The chemical problem on this endonuclease from Candidatus Nealsonbacteria is to cover a largely helical patch of leucine, isoleucine and phenylalanine side chains while accommodating the charged and polar groups around it. The binder is a nanobody. Every structure and effect described here is a model's prediction, with no experiment behind it.

Target sequence: MKEKLNVAREKLLGLYGIGPETADTILLYALDRPTFVIDAYTQKLVKKEKIAKNLEYNYLKQLFEENLPKDTILFQSFHTLIIVDQKGREGSMMRIV

Starting nanobody: QVQLQESGGGLVQAGDSLRLSCAASGRTSSIRPMGWFRQAPGKEREFVAGISWSSGSTHYADFVKGRFTISRDNVKNTVYLQMNSLKPEDTAVYYCAALAFIPLEDGTVPRAYWGQGTQVTVSS

In silico complex, binder last:
Amino acid sequence: MKEKLNVAREKLLGLYGIGPETADTILLYALDRPTFVIDAYTQKLVKKEKIAKNLEYNYLKQLFEENLPKDTILFQSFHTLIIVDQKGREGSMMRIV
Amino acid sequence: QVQLQESGGGLVQAGDSLRLSCAASGRTSSIRPMGWFRQAPGKEREFVAGISWSSGSTHYADFVKGRFTISRDNVKNTVYLQMNSLKPEDTAVYYCAALAFIPLEDGTVPRAYWGQGTQVTVSS
């Protein structure tokens, strides 16, 4: 379980129906491993604020991970803040964490 | 850069209210979301409440159960946490957090900022 983050992530990605966002969500929130989650709210924020032209999952994940301290609680915290920033009241399902 | 300064913590009794403030300074135009987190002794830091800098949308952790309210004053660049009906289990260091997008020469990057924290102690 605690061997290597990339090995654990590859195992999750090998499961049927598990994509990168779901794998990273499981790793970050359920397994307390420091991997940043890119979701539609992250992409919306990046596009709206013209942070980057490339919205591909792995590119954005690397952008955030290279520029934020590698810490599980920090990643959970700032992923939550991005969701808060981009969700309107009318569309909010916010019971995250 | 961005600096965050919390204030308003203290020692109170169960059932009391407190209002925390988080003043932002520096490159405040680069801030997007802000929020409050807390960390009790021996526990991990946990989300309390968050507010969008642009839209004012608010979100709360389930344990808040309507007792806390986050708000902002864009003129003062300050975010508040009104905490009512305080319980001993609310005892923690409360941290203000902000995510900013800082323009650099070769691209805009995310940066995470924390305040130094303010102690809230609720006695039974």
């Amino acid at each position: 379980m605690k061997e290597k983050l990339n090995v654990a992530r590859e195992k999750l990605l090998g499961l049927y129906g598990i994509g990168p966002e779901t794998a990273d969500t499981i790793l970050l929130y359920a397994l307390d491993r420091p991997t940043f989650v890119i979701d539609a709210y992250t992409q919306k924020l990046v596009k709206k604020e013209k942070i980057a032209k490339n919205l591909e999952y792995n590119y954005l994940k690397q952008l955030f991970e290279e520029n934020l301290p590698k810490d599980t609680i920090l990643f959970q915290s700032f992923h939550t803040l991005i969701i808060v920033d981009q969700k309107g009241r009318e569309g909010s399902m916010m019971r995250i964490v | 850069q961005v600096q965050l300064q919390e204030s308003g913590g203290g020692l109170v009794q169960a059932g009391d209210s407190l209002r925390l403030s988080c003043a932002a300074s520096g490159r405040t135009s680069s801030i997007r979301p802000m929020g409050w987190f807390r960390q009790a002794p021996g526990k991990e830091r946990e989300f309390v409440a968050g507010i969008s800098w642009s839209s004012g949308s608010t979100h709360y952790a389930d344990f808040v159960k309507g007792r806390f309210t986050i708000s902002r004053d864009n003129v003062k660049n300050t975010v508040y946490l009104q905490m009512n009906s305080l319980k001993p289990e609310d005892t923690a260091v409360y941290y203000c957090a902000a995510l900013a997008f800082i323009p650099l020469e070769d691209g805009t990057v995310p940066r995470a900022y924390w305040g130094q924290g303010t102690q809230v102690t609720v006695s039974s």

Numbering is sequential along each chain and follows no antibody scheme. Mutations are always in the binder, and each design is made from the incumbent, the best so far, which is initially the starting nanobody.

The first design is P33->D + S55->A + F101->K. P33 in CDR1 rests on target L81 and D85, S55 in CDR2 has no steady partner, and F101 in CDR3 meets target L45, I51 and F64. Predicted binding is far weaker, and no reliable complex emerges. Placing charges against nonpolar surface, one of them beside a like charge, is a likely cause.

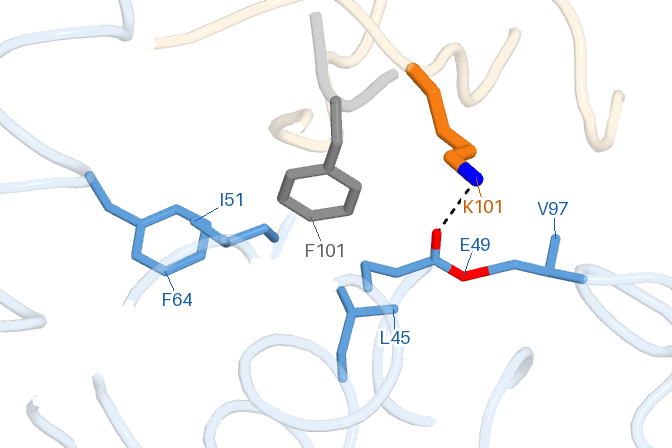
F101->K beside target L45, I51 and F64, with the old side chain gray, the new one orange and target residues blue. The close-ups each come from a single predicted structure, whose polar contacts are dashed; the text counts only contacts that most of the models share.

In S57->Q + P110->L, the CDR2 serine grazes target K87, G88 and R89, while the CDR3 proline lies against target L63, F64 and N67. Predicted affinity decreases sharply. The binder cannot be placed with confidence, perhaps because the loop needs proline's rigid ring.

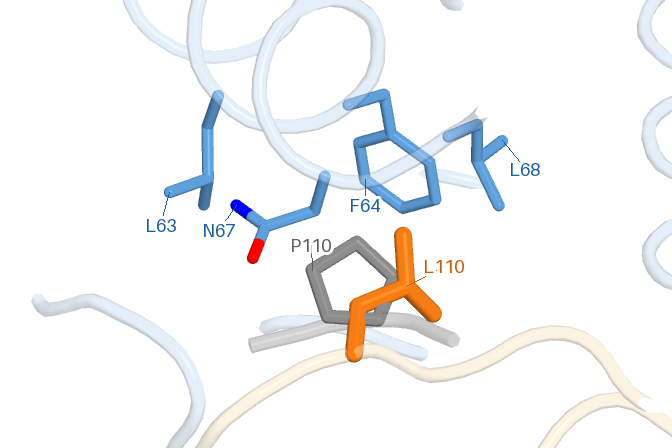
P110->L with target L63, F64, N67 and L68.

M34->S + A112->G changes a CDR1 residue skimming target L81 and a CDR3 alanine touching target L74 and F78. The pair is computed to be unfavorable. S34 still skims the same leucine, but G112 only brushes target L68 and F78, suggesting that the alanine methyl fills useful space.

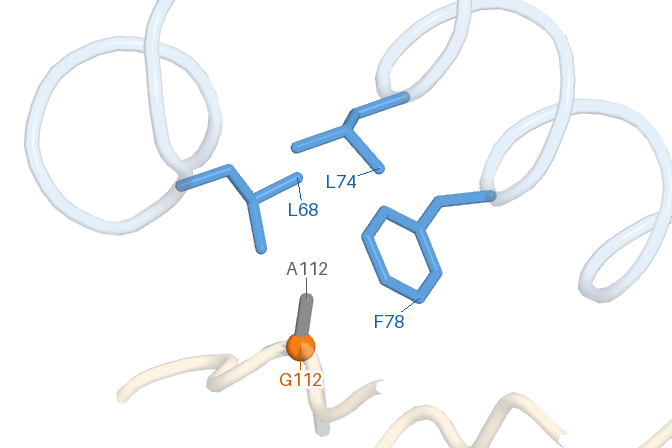
A112->G with target L68, L74 and F78.

P33->F + S57->G replaces the proline over target L81 and D85 and the serine near target K87 to R89. Predicted affinity increases, and this becomes the incumbent. F33 spans target L45, F78, L81, I82 and D85, and G57 grazes target V84. The binder shifts, its S54 hydrogen-bonding to target R89 and its E44 leaving the like-charged target D32. Burial of the aromatic ring plausibly drives the gain, though neither mutation is isolated.

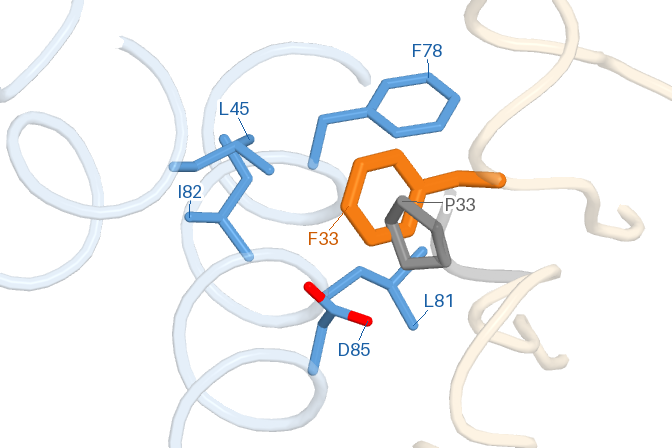
P33->F with target L45, F78, L81, I82 and D85.

Next comes S52->A + L104->D + T108->I. S52 in CDR2 hydrogen-bonds to target D85; in CDR3, L104 has no steady contact and T108 touches target I51. Predicted binding is essentially unchanged, so the incumbent stays. A52 and I108 keep the same neighbors and D104 remains free. The lost hydrogen bond appears dispensable or compensated.

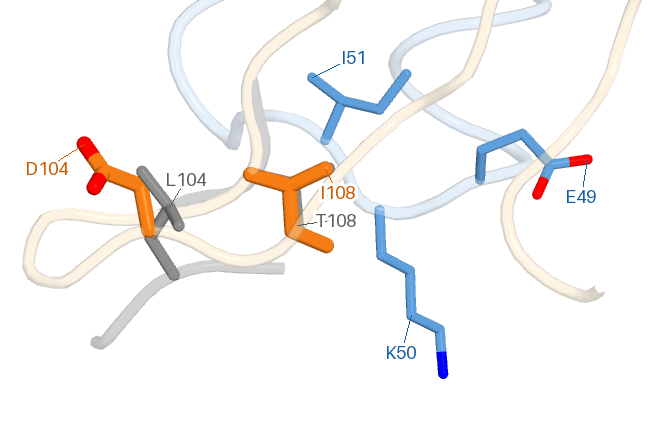
T108->I and L104->D with target E49, K50 and I51.

G50->L + F101->Y + V109->T alters a CDR2 glycine just reaching target L81, the ring against target L45, I51 and F64, and a CDR3 valine on target N67. This is predicted to diminish binding greatly, leaving no dependable binding mode. The leucine may crowd the interface, or the tyrosine hydroxyl may be buried without a partner.

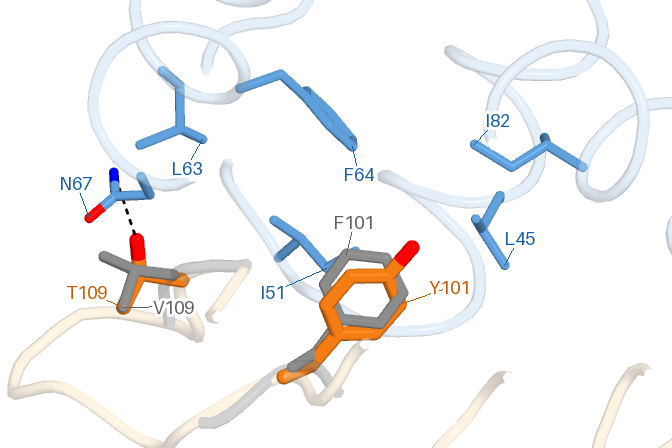
F101->Y and V109->T with target L45, I51, F64 and N67.

In M34->V + G57->S + G107->R, neither M34 nor CDR3's G107 has a steady contact, and G57 grazes target V84. The design is predicted to bind more tightly and becomes the incumbent. The restored S57 and binder H59 settle against target V84, while binder A112 and W114 reach target L74. V34 only brushes target L81, and R107 has no steady partner. Closer packing may explain the gain, but no single mutation can be credited.

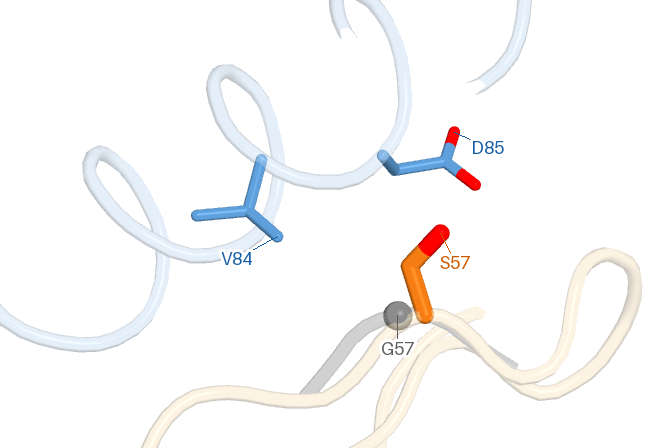
G57->S with target V84 and D85.

A97->V + P110->F + R111->Y lies wholly in CDR3. A97 skims target F78, P110 contacts target L63, F64, N67 and L68, and R111 hydrogen-bonds to that asparagine. The combination is computed to be strongly unfavorable. F110 adds target I51 and F78, but binder F101 loses target F64, Y111 lacks the hydrogen bond, and V97 merely grazes target L74. The new ring at 110 may be competing with F101 for room.

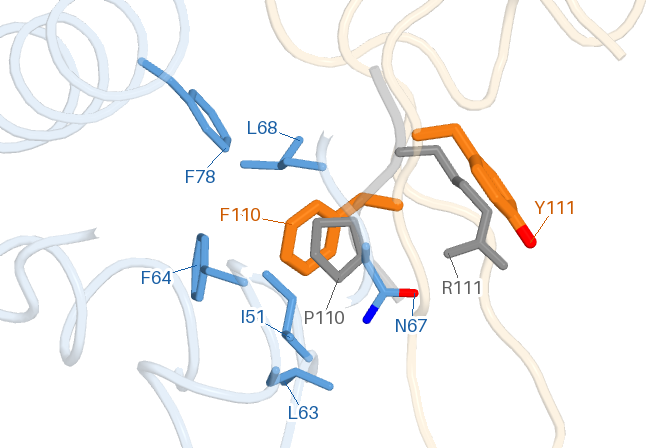
P110->F and R111->Y with target I51, F64, N67 and F78.

G50->S + S55->T + F101->S replaces the glycine near target L81, a serine now hydrogen-bonded to target D85, and the ring covering target L45, I51 and F64. Predicted affinity decreases steeply, with no trustworthy arrangement to inspect. A small, polar residue at 101 probably leaves that hydrophobic cluster uncovered.

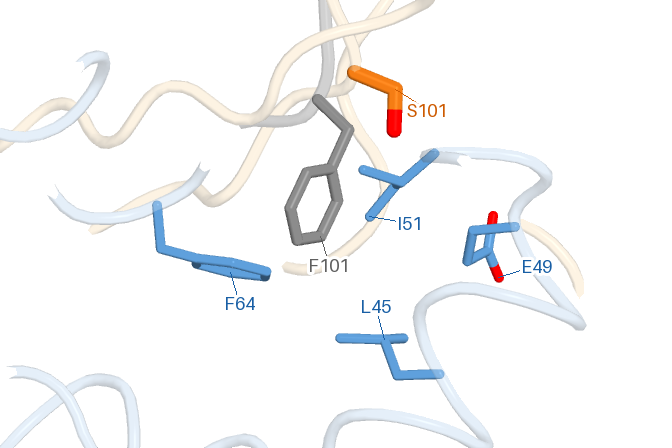
F101->S with target L45, E49, I51 and F64.

S55->T + F101->I + P110->R changes the same partner of target D85 and both CDR3 residues contacting target F64. The design is predicted to bind far more weakly, and its placement is uncertain. Isoleucine may be the wrong shape despite being nonpolar, and arginine brings bulk and charge to a mostly hydrophobic spot.

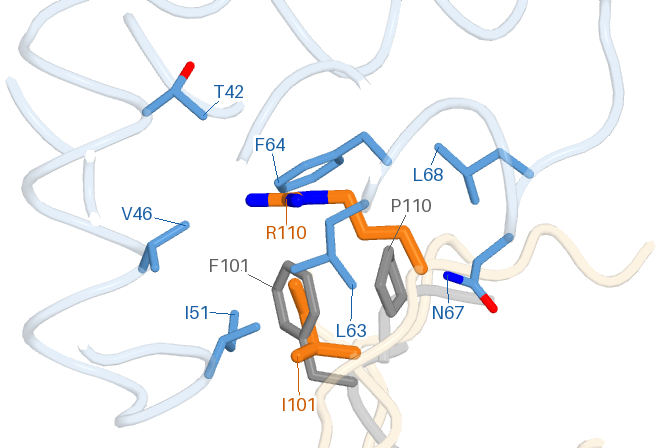
P110->R and F101->I, overlaid on the earlier design's pose, with target I51, L63, F64 and N67.

In R32->K + G50->L, the CDR1 arginine lies along target E49 and forms a salt bridge with it, while the glycine sits near target L81. Predicted binding is much weaker. K32 keeps the bridge but not the packing. L50 presses on target S77 and L81, as binder F33 loses target F78 and binder F47 loses target S77. The leucine plausibly acts as a wedge, although the lysine may contribute.

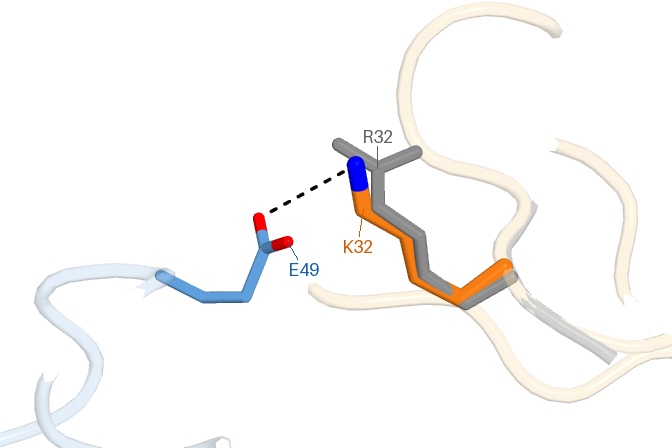
R32->K with target E49.

S54->Q + T108->L + V109->Q involves the CDR2 hydrogen bond to target R89 and the CDR3 contacts with target I51 and N67. Predicted affinity holds about level, and the incumbent remains. Q54 loses the bond, L108 adds a backbone-to-backbone one with target I51, and Q109 keeps its neighbor. These changes may offset each other.

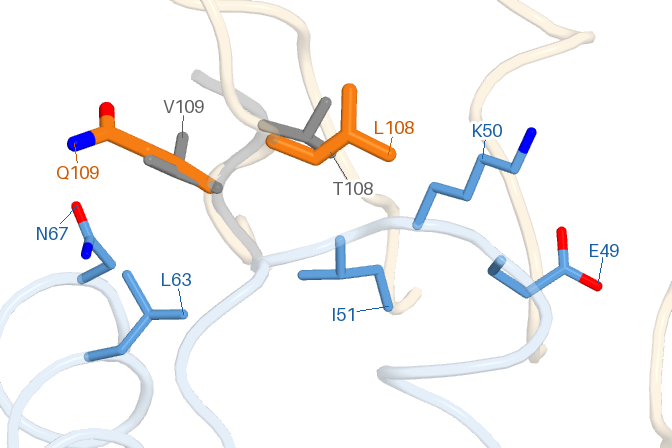
T108->L and V109->Q with target I51, L63 and N67.

S54->Q + S55->K + R111->S replaces hydrogen-bond partners of target R89, D85 and N67, respectively. The set is computed to be roughly neutral and is not kept. The bonds at 54 and 111 disappear, while K55 bonds to the backbone of target D85 and binder S57 also bonds to that aspartate. This polar rim seems able to rearrange cheaply.

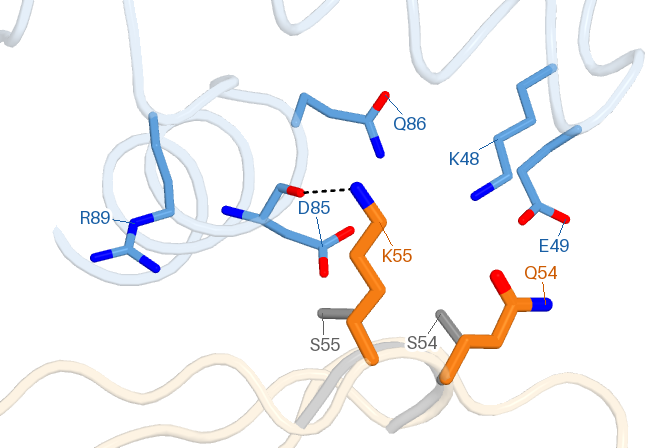
S55->K and S54->Q with target E49, D85 and R89.

P110->L + R111->H changes the proline against target L63, F64, N67 and L68 and the arginine bonded to target N67. The mutations are predicted to diminish binding. L110 retains only target F64, which binder F101 loses, and H111 makes glancing contacts. Since the preceding design tolerates losing the arginine, the proline replacement is the likelier cause.

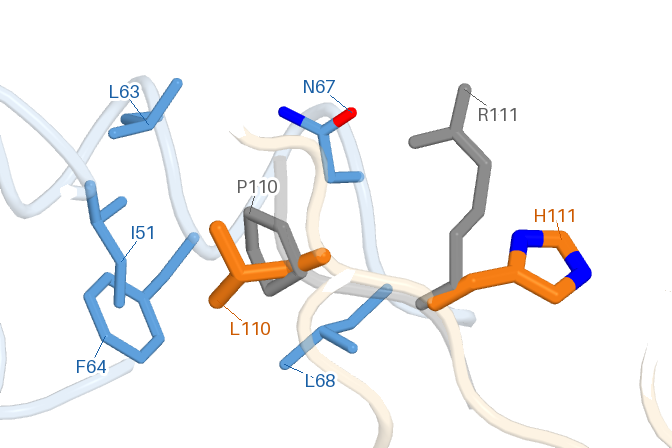
P110->L and R111->H with target L63, F64, N67 and L68.

In S54->A + L99->A + T108->Y, the serine bonds to target R89, the CDR3 leucine touches target L68 and F78, and the threonine meets target I51. Predicted binding hardly changes, and the incumbent stands. A54 gives up its bond, A99 keeps target F78, and Y108 adds a backbone hydrogen bond with target I51. Binder F101 also reaches target F78, possibly compensating for the shorter side chain at 99.

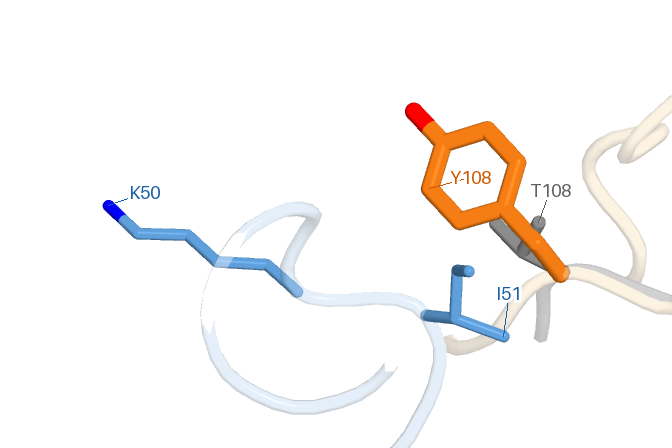
T108->Y with target K50 and I51.

A97->M + A112->I enlarges two CDR3 alanines, one skimming target F78 and the other resting on target P69 and L74. Predicted affinity decreases. Both new side chains contact target F78, while binder F33 loses it and binder F37 loses target S77. The added bulk seems to displace existing packing.

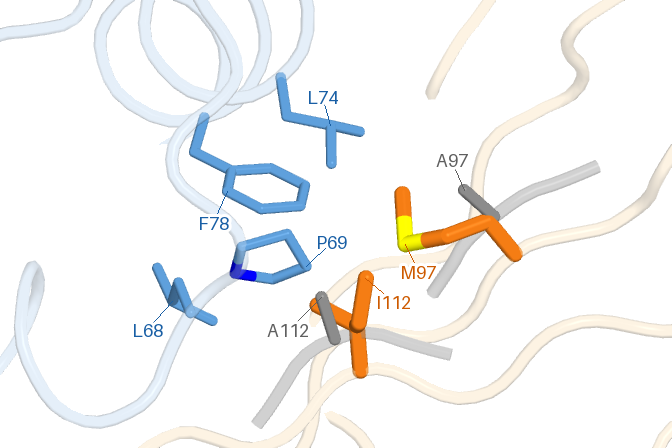
A112->I and A97->M with target P69, L74 and F78.

The best design overall carries P33->F + M34->V + G107->R, with position 57 back at serine. Its predicted binding is far stronger than the starting nanobody's, and its interface is modelled with confidence.

Best sequence: QVQLQESGGGLVQAGDSLRLSCAASGRTSSIRFVGWFRQAPGKEREFVAGISWSSGSTHYADFVKGRFTISRDNVKNTVYLQMNSLKPEDTAVYYCAALAFIPLEDRTVPRAYWGQGTQVTVSS

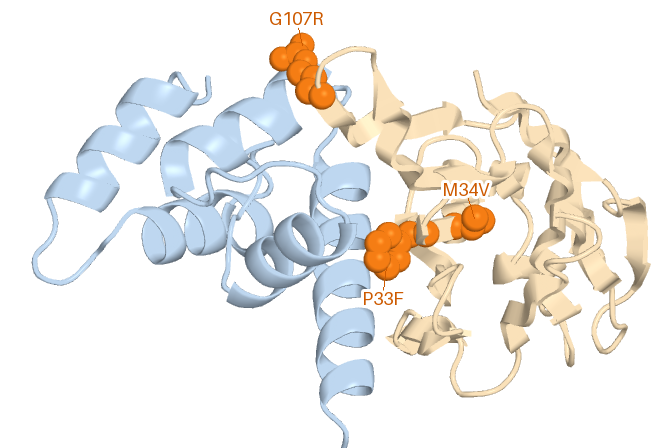
The whole final complex, with the target pale blue, the binder pale orange and side chains that differ from the start as orange spheres.

The predictions favor a closely fitted hydrophobic center: phenylalanine at binder 33 over target F78, L81 and I82, phenylalanine at 101 against target L45, I51 and F64, and proline at 110 beside target F64 and N67. They also favor glycine at 50 and alanine at 97 and 112. Around this center, the best design pairs its R32 with target E49, its S57 with target V84, and its S52 and S55 with target D85. Binder positions 54 and 108 accept varied side chains without a predicted gain.

Because mutations always come in groups, these preferences are inferences. They argue against charge at 33, 101 or 110, against even conservative replacement of F101, against trimming A112, and against bulk at 50, 97, 110 or 112 that gains contacts at the expense of the binder's two central phenylalanines.